The target was regulator of G-protein signaling 13 from Arvicolinae.

Target sequence: MTLTSRHKFRGQCRDGPVVYAAYLKLEHSDENIKFWMACETYKKIASRRGRISRAKKLYSIYIQPQSPREINIDSSTRDAIIKSIQEPTQTCFEEAQKIVYMHMEMDSYPRFLKSEMYQNLLKTVQSQSS

Starting binder sequence: GIEEAVERYREELEATLEKYYREVPDEYKDIFEKFSAFILRNFDRDSDFIAELAKQASPEQREALYKALKGLLKYLIALIGIFMDYVEEDAQ

Modelled complex:
């Protein structure tokens, strides 16, 4: 847990749980959003040498195990990228980008909010109905 | 109420996106448009969920929902900041 073990949330306030949860999601969103954008800029590279250079940079930052901003993808997706990295196509990161976009949409802040608020309100509605 | 706050916050979010769109270099404008759509879609989805819960909420629960709506706005504005950080990094 490199991101969570390295980071310590400072301070508490009345909005602490919401602010703290949002801050944790920002750290996870950072690598997801930056990787997503890097894939968008990668797709625009016309030069083969430019693609090779950029693909190796993306691999070292986001894909390689234990990399500084490693994204959460399955091993088969990672292996496919490794296999193509020496002569990368314009589409070699597309599957990883789709997975990351799914994480961005299903990010735990919105899920956390819905789950907690929904369960609390369900308990209240059940109590009032009964 | 909550629906009025949702409208206000959506307008604030749109204004923030328009401001940064003008600042973003031309080569990133199409990417920023995709990102803006993502931001607004997430706001609409989550604010609709909050507004739906508010229909049956007690006063204390409505206060928690107002705080959640503020948190959503702050979260999405922070995501825009992450986008702008990337633009600065990549433009180097």
């Amino acid at each position: 847990m490199t991101l969570t073990s390295r980071h310590k949330f400072r301070g508490q306030c009345r909005d602490g749980p919401v602010v703290y949860a949002a801050y944790l999601k920002l750290e996870h969103s950072d690598e997801n959003i930056k990787f997503w954008m890097a894939c968008e800029t990668y797709k625009k590279i016309a030069s083969r040498r430019g693609r090779i250079s950029r693909a190796k940079k993306l691999y070292s930052i986001y894909i390689q195990p234990q990399s500084p901003r490693e994204i959460n993808i399955d091993s088969s997706t990672r292996d496919a990228i490794i296999k193509s990295i020496q002569e990368p196509t314009q589409t070699c990161f597309e599957e990883a980008q789709k997975i990351v976009y799914m994480h961005m949409e299903m990010d735990s802040y919105p899920r956390f909010l819905k789950s907690e608020m929904y369960q609390n309100l369900l308990k209240t509605v059940q109590s009032q109905s009964s | 109420g909550i629906e009025e706050a949702v409208e206000r916050y959506r307008e604030e979010l749109e204004a923030t996106l328009e401001k940064y769109y003008r600042e973003v270099p031309d080569e990133y404008k199409d990417i920023f448009e995709k990102f803006s759509a993502f931001i607004l879609r997430n706001f609409d989805r989550d604010s609709d969920f909050i507004a739906e819960l508010a229909k049956q909420a007690s006063p204390e629960q409505r206060e928690a929902l107002y705080k959640a709506l503020k948190g959503l706005l702050k979260y999405l504005i922070a995501l825009i900041g992450i986008f702008m950080d990337y633009v600065e990094e990549d433009a180097q």

All structures and outcomes below were computed rather than measured, and may not reflect real binding.

On a first reading, Q56G, Q61G and I77L together were predicted to hurt binding. Binder Q56, in helix 2, had rested against target V125, while Q61, in helix 3, had contacted target L121 and hydrogen-bonded to T124. Neither glycine kept these contacts, and position 77 made no stable contact with either side chain. Binder F49 and L53 also lost their packing on target Y118. Glycine lacks a side chain and destabilizes helices, which may have loosened this end of the interface. The starting design remained the incumbent.

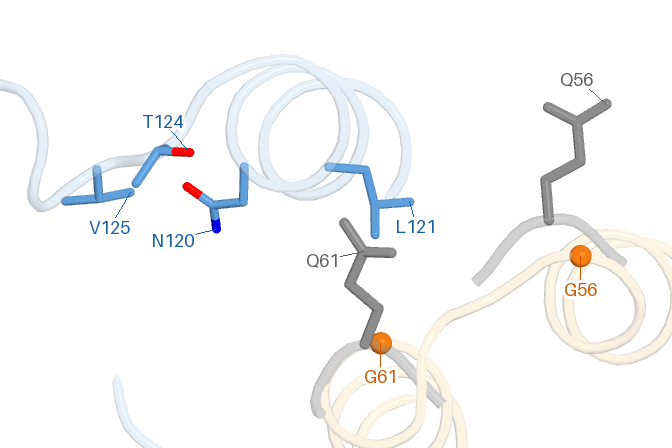
Q61G and Q56G near target L121, T124 and V125, with old side chains in gray, new ones in orange and target residues in blue. Only one of the repeated predictions is pictured each time, with dashes for its possible hydrogen bonds; some don't hold up in repeat predictions, and the text doesn't count them.

Where Y75Q was made, in helix 3, the binder's predicted affinity fell sharply. The tyrosine had lain against target K25 and hydrogen-bonded to S29. Glutamine instead contacted target A21 and bonded to its backbone, while binder R45 lost its hydrogen bond to the backbone of target E105. A flexible amide apparently could not replace the broad aromatic surface, and the candidate was rejected.

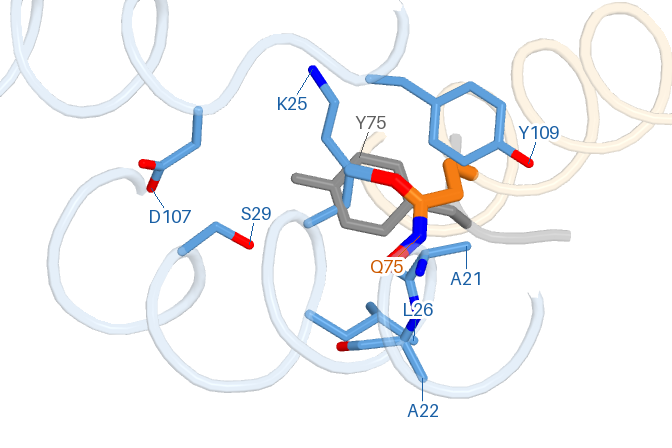
Y75Q with target A21, K25, L26 and S29.

Modelled binding after A78G, also in helix 3, was on par with that of the incumbent. The alanine methyl had packed against target L26, which glycine only grazed. Elsewhere, binder D85 gained a salt bridge to target K34, and binder Y75 lost its hydrogen bond to target S29. Either the methyl contributed little or these changes offset one another. Alanine was retained.

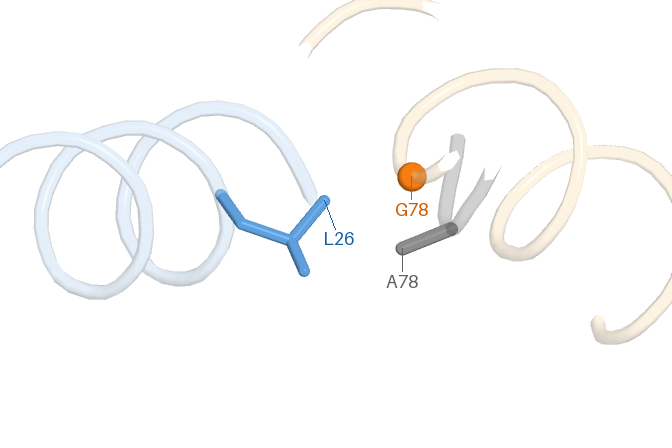
A78G beside target L26.

Y86F, late in helix 3, was flagged as probably neutral for predicted affinity. The tyrosine had covered target K34, M37 and A38 and hydrogen-bonded to T41. Phenylalanine gave up that bond but packed against the same residues, T41 included, suggesting that the ring mattered more than its hydroxyl on this helical face. The incumbent was unchanged.

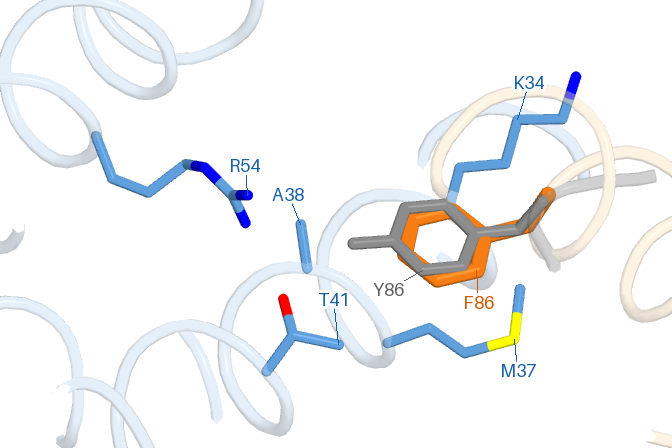
Y86F with target K34, M37, A38 and T41.

L53F, Y86N and E89A rendered the binder less potent in the model. In helix 2, F53 kept the leucine's contacts with target Y118 and L121 and added M117. In helix 3, N86 hydrogen-bonded to target K34 and still touched M37, but no longer reached A38 or T41, and A89 forfeited the glutamate's salt bridges to target K34 and R69. The missing ring and charge were plausible causes, although binder F49 and Y75 also lost contacts and no substitution was isolated. None was kept.

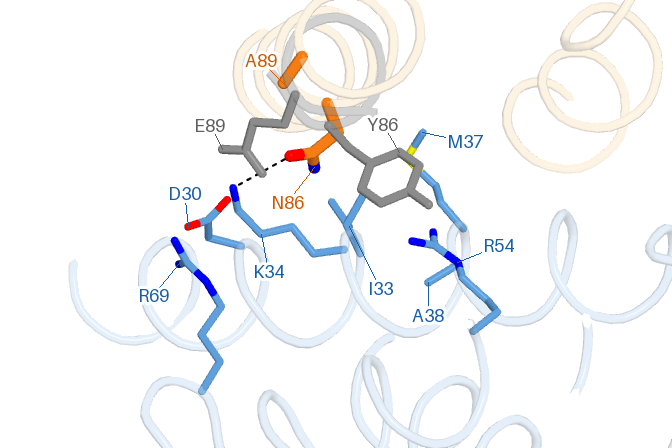
Y86N and E89A near target K34, M37, A38 and R69.

For N42L and F49Y in helix 2, combined with K67E in helix 3, tighter binding was computed. Binder N42 had brushed target E105, whereas leucine made no lasting contact. F49 had packed against target K114 and Y118, while tyrosine only skimmed L113 and Y118. Position 67 stayed marginally in touch with target V18, and binder L53 lost its contact with target L121. These contacts did not explain the gain, which could not be assigned to any one substitution. The candidate became the incumbent, carrying all three forward.

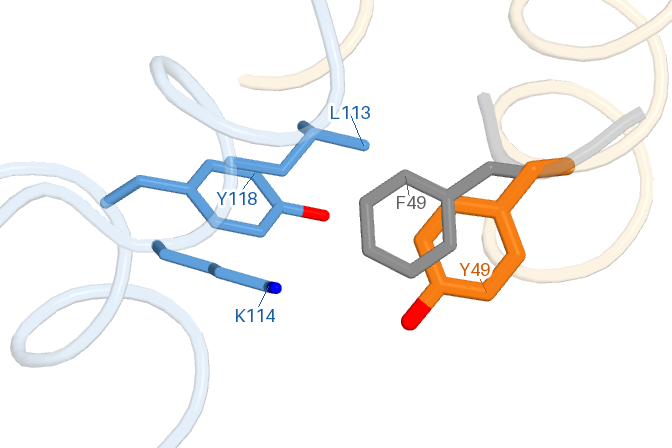
F49Y with target L113, K114 and Y118.

At first sight, I31Y in helix 2 seemed to hurt predicted binding severely. Isoleucine had sat against target W36, E40 and K44. Tyrosine left W36 and extended to M37 and T41, while target K44 lost both its backbone hydrogen bond with binder E27 and its salt bridge with binder D30. The larger ring probably disturbed this polar arrangement, at a cost its new packing did not repay. Isoleucine stayed.

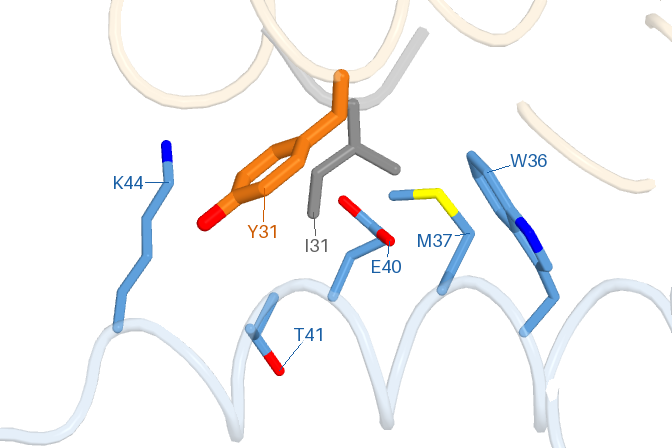
I31Y among target W36, M37, E40, T41 and K44.

Where R41L and Y49F in helix 2 were made along with M84E in helix 3, expected affinity dropped steeply. Binder R41 had hydrogen-bonded to target Y101 and formed a salt bridge with E105, Y49 had lightly touched target L113 and Y118, and M84 had packed against target F9. The model could not place this candidate reliably, so its new contacts were unknown. Since the starting design had accommodated F49, suspicion fell more on removing the arginine's charge or introducing a charge beside target F9. The candidate was discarded.

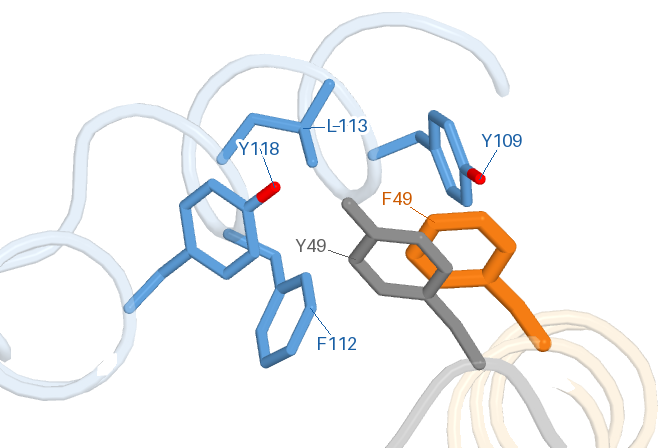
Y49F near target Y109, F112, L113 and Y118.

Predicted binding after E23Q, Q61R and E88D matched that of the incumbent. Binder positions 23, in helix 1, and 88, in helix 3, had no persistent target contact before or after. Q61 by now only grazed target T124 and V125, and arginine held no stable contact. Elsewhere, binder Y28 gained packing on target T41, and binder Y75 lost it on target S108. The substituted positions appeared peripheral, and the changes were not adopted.

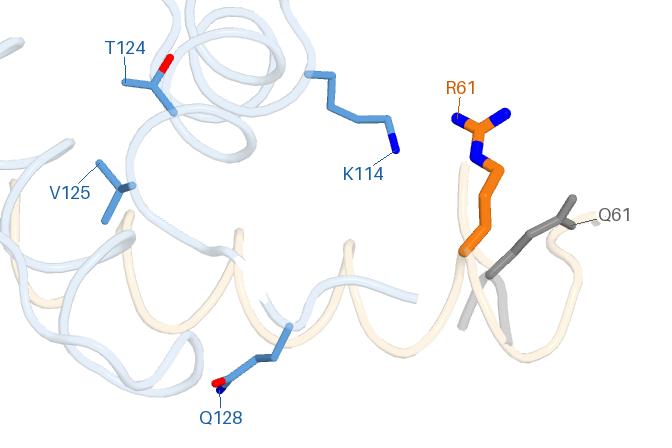
Q61R near target T124, V125 and Q128.

A78G, tried on the present incumbent, was flagged as leaving predicted affinity about the same. Packing against target L26 again dwindled to a slight touch, this time with no other contact changes. This supported the view that the methyl contributed little, and the incumbent stood.

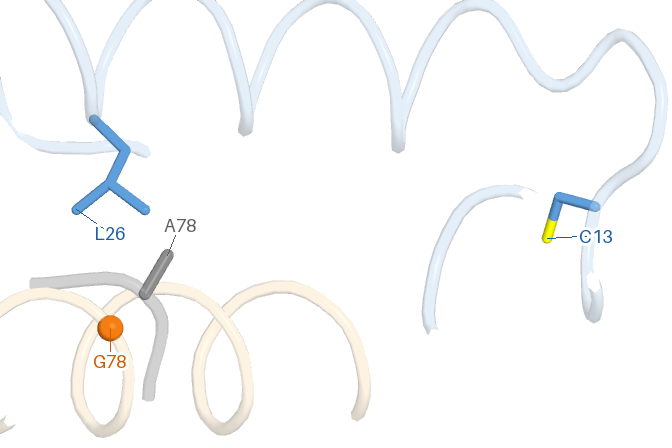
A78G with target C13 and L26.

R41K and R45Q in helix 2, with D85N in helix 3, made the binder less potent by prediction. Lysine preserved the salt bridge to target E105 but not the arginine's hydrogen bond to Y101. Q45 scarcely reached target E105, whose backbone R45 had bonded, and N85 lost the aspartate's salt bridge to target R6. Arginine's long reach and multiple hydrogen-bond donors may suit the region around target E105, though the substitutions were not separated. All were dropped.

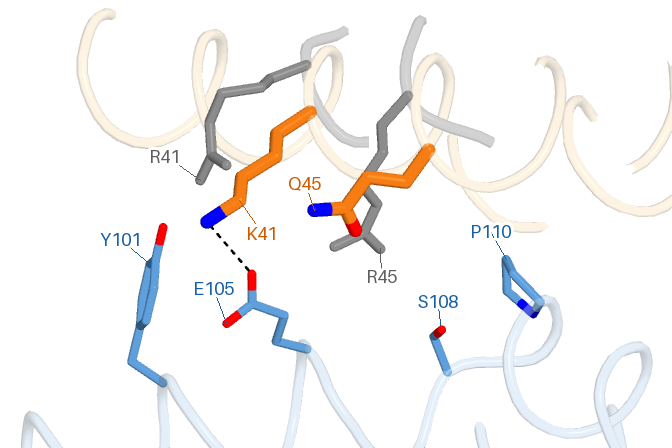
R41K and R45Q with target Y101, E105 and S108.

Essentially unaltered binding was computed when Y86F was applied to this incumbent. Here the tyrosine had packed against target K34, M37 and A38 without a hydrogen bond to T41. Phenylalanine kept that packing and also touched T41. The hydroxyl again appeared dispensable, but with nothing gained, tyrosine remained.

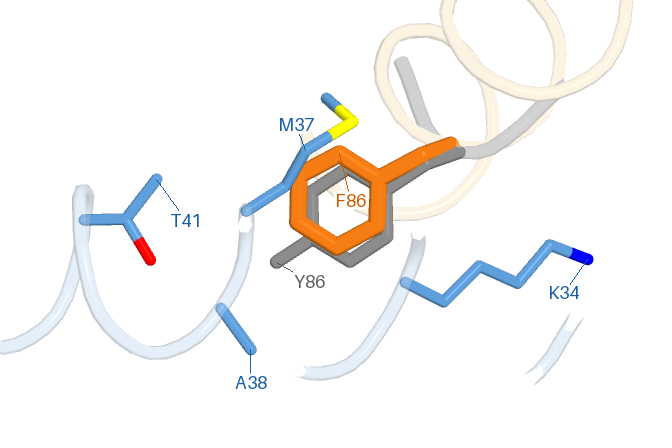
Y86F against target K34, M37, A38 and T41.

Taken alone, E23Q seemed neutral for modelled binding. Neither glutamate nor glutamine at this helix 1 position engaged the target consistently, so removing the charge presumably disturbed nothing at the interface. It was not carried forward.

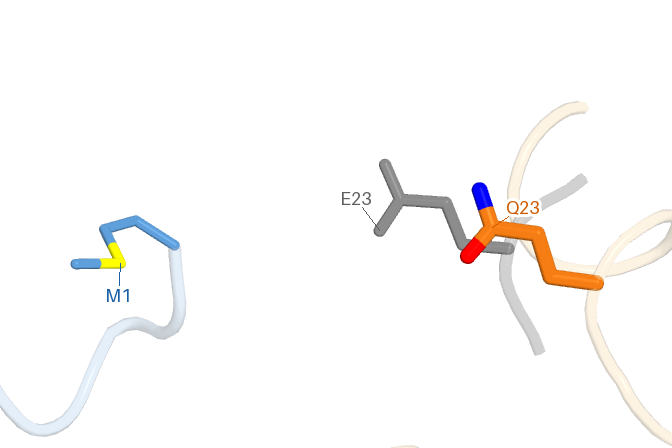
E23Q with target M1.

Where K34H and F38L in helix 2 were combined with Y86L in helix 3, predicted affinity fell by a wide margin. Binder K34 had lain against target W36 and formed a salt bridge with E40. F38 had packed against target Y101, M104 and E105, and Y86 against target K34, M37 and A38. No trustworthy bound arrangement emerged for the candidate. Histidine is shorter than lysine and mostly uncharged, and leucine offers less surface than an aromatic ring, so several anchors may have weakened at once. The incumbent was kept.

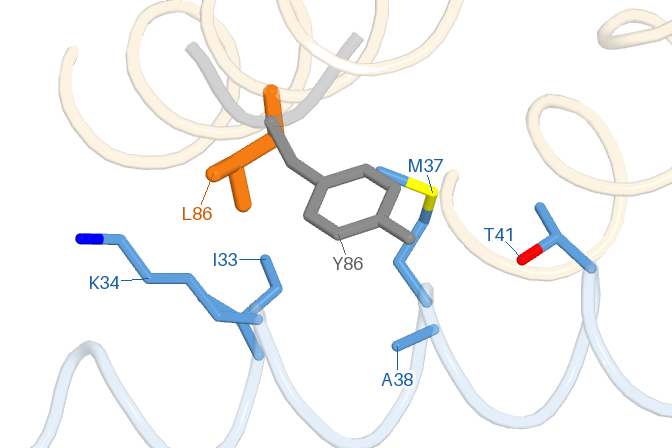
Y86L near target I33, K34, M37, A38 and T41.

Computed binding after S58Q, in the loop between helices 2 and 3, was level with that of the incumbent. Serine had made no regular contact, whereas the longer glutamine reached target Q128. Binder A68 also gained contact with target F112, and binder I82 lost contact with target S29. A touch between flexible polar side chains at the rim was probably worth little, and serine was retained.

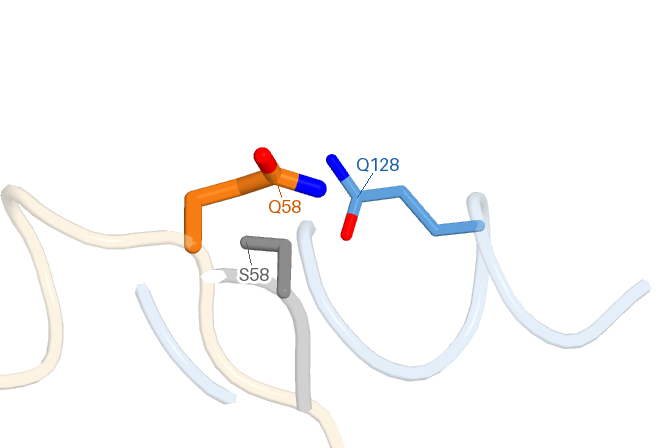
S58Q beside target Q128.

D85E, in helix 3, was flagged as unlikely to alter predicted affinity. Aspartate had formed a salt bridge with target R6. Glutamate paired with target K34 instead, but also came near the like charge of target D30, and binder L72 lost its packing on target Y109. Exchanging one salt bridge for another apparently gave no net benefit, and the substitution was set aside.

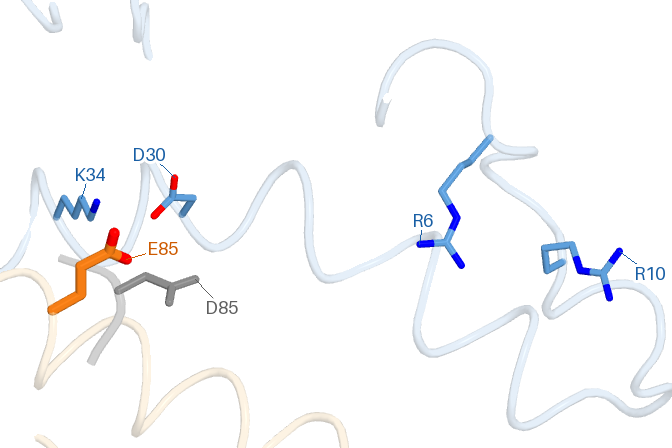
D85E with target R6, R10, D30 and K34.

F83A, in helix 3, rendered the binder more potent in the model. Alanine still packed against target M37, as phenylalanine had. Binder D90 gained a salt bridge to target R54, and binder I31 exchanged contact with target W36 for T41. The ring was evidently unnecessary for reaching M37, and removing its bulk may have let the helices settle more favorably against the target. This candidate became the incumbent.

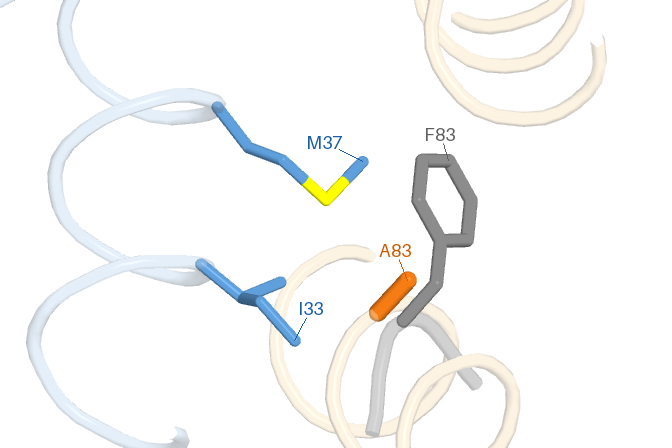
F83A with target I33 and M37.

For D85E on the incumbent now carrying A83, the computed binding was again about unchanged. Aspartate had only brushed target K34, while glutamate formed a salt bridge with it and contacted target L3. Exposed salt bridges compete with water and often add little, which may explain the result. Aspartate was kept.

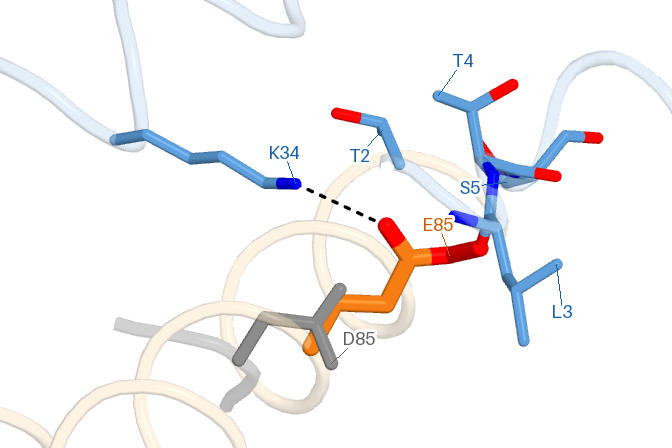
D85E near target L3 and K34.

The best design overall thus carried N42L, F49Y, K67E and F83A. It was predicted to bind better than the starting design, with a confidently modelled interface.

Final binder sequence: GIEEAVERYREELEATLEKYYREVPDEYKDIFEKFSAFILRLFDRDSDYIAELAKQASPEQREALYEALKGLLKYLIALIGIAMDYVEEDAQ

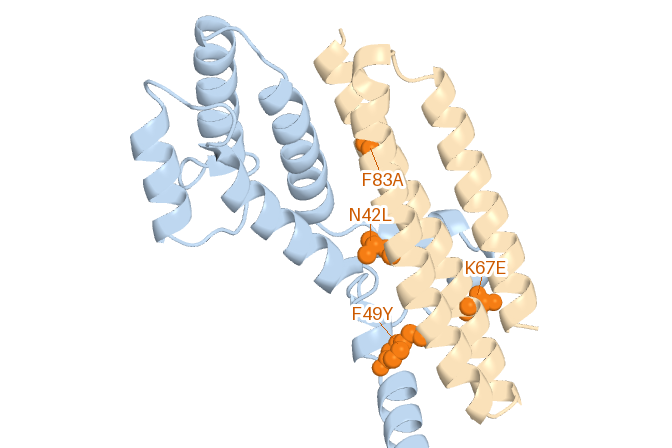
The whole final complex, with the target in pale blue, the binder in pale orange and the side chains that differ from the start as orange spheres.

Taken together, the predictions favored an interface carried by binder helices 2 and 3. Single substitutions gave the clearest guidance: compact, hydrophobic isoleucine at binder position 31 beside target E40, T41 and K44; tyrosine at 75, which finally lay against target L24, L26 and S108; and small alanine at 83 against target M37. At position 86, either tyrosine or phenylalanine served over target K34, M37 and A38.

Less directly, since they were changed only in combination, the predictions favored binder F38 against target Y101 and M104, arginines at 41 and 45 facing target E105, lysine at 34 opposite target E40, and glutamate at 89 opposite target K34. The final model also paired binder D30 with target K44 and binder D90 with target R54, and placed binder Y49 and L53 against target Y118. Binder positions 23, 58, 78, 85 and 88 tolerated the changes tried, and a new contact at the rim did not by itself improve predicted binding. The predictions argued against a bulky ring at 31 or 83 and an amide at 75, and, more tentatively, against paired glycines at 56 and 61, a non-aromatic residue at 38 or 86, and replacing the arginines that faced target E105.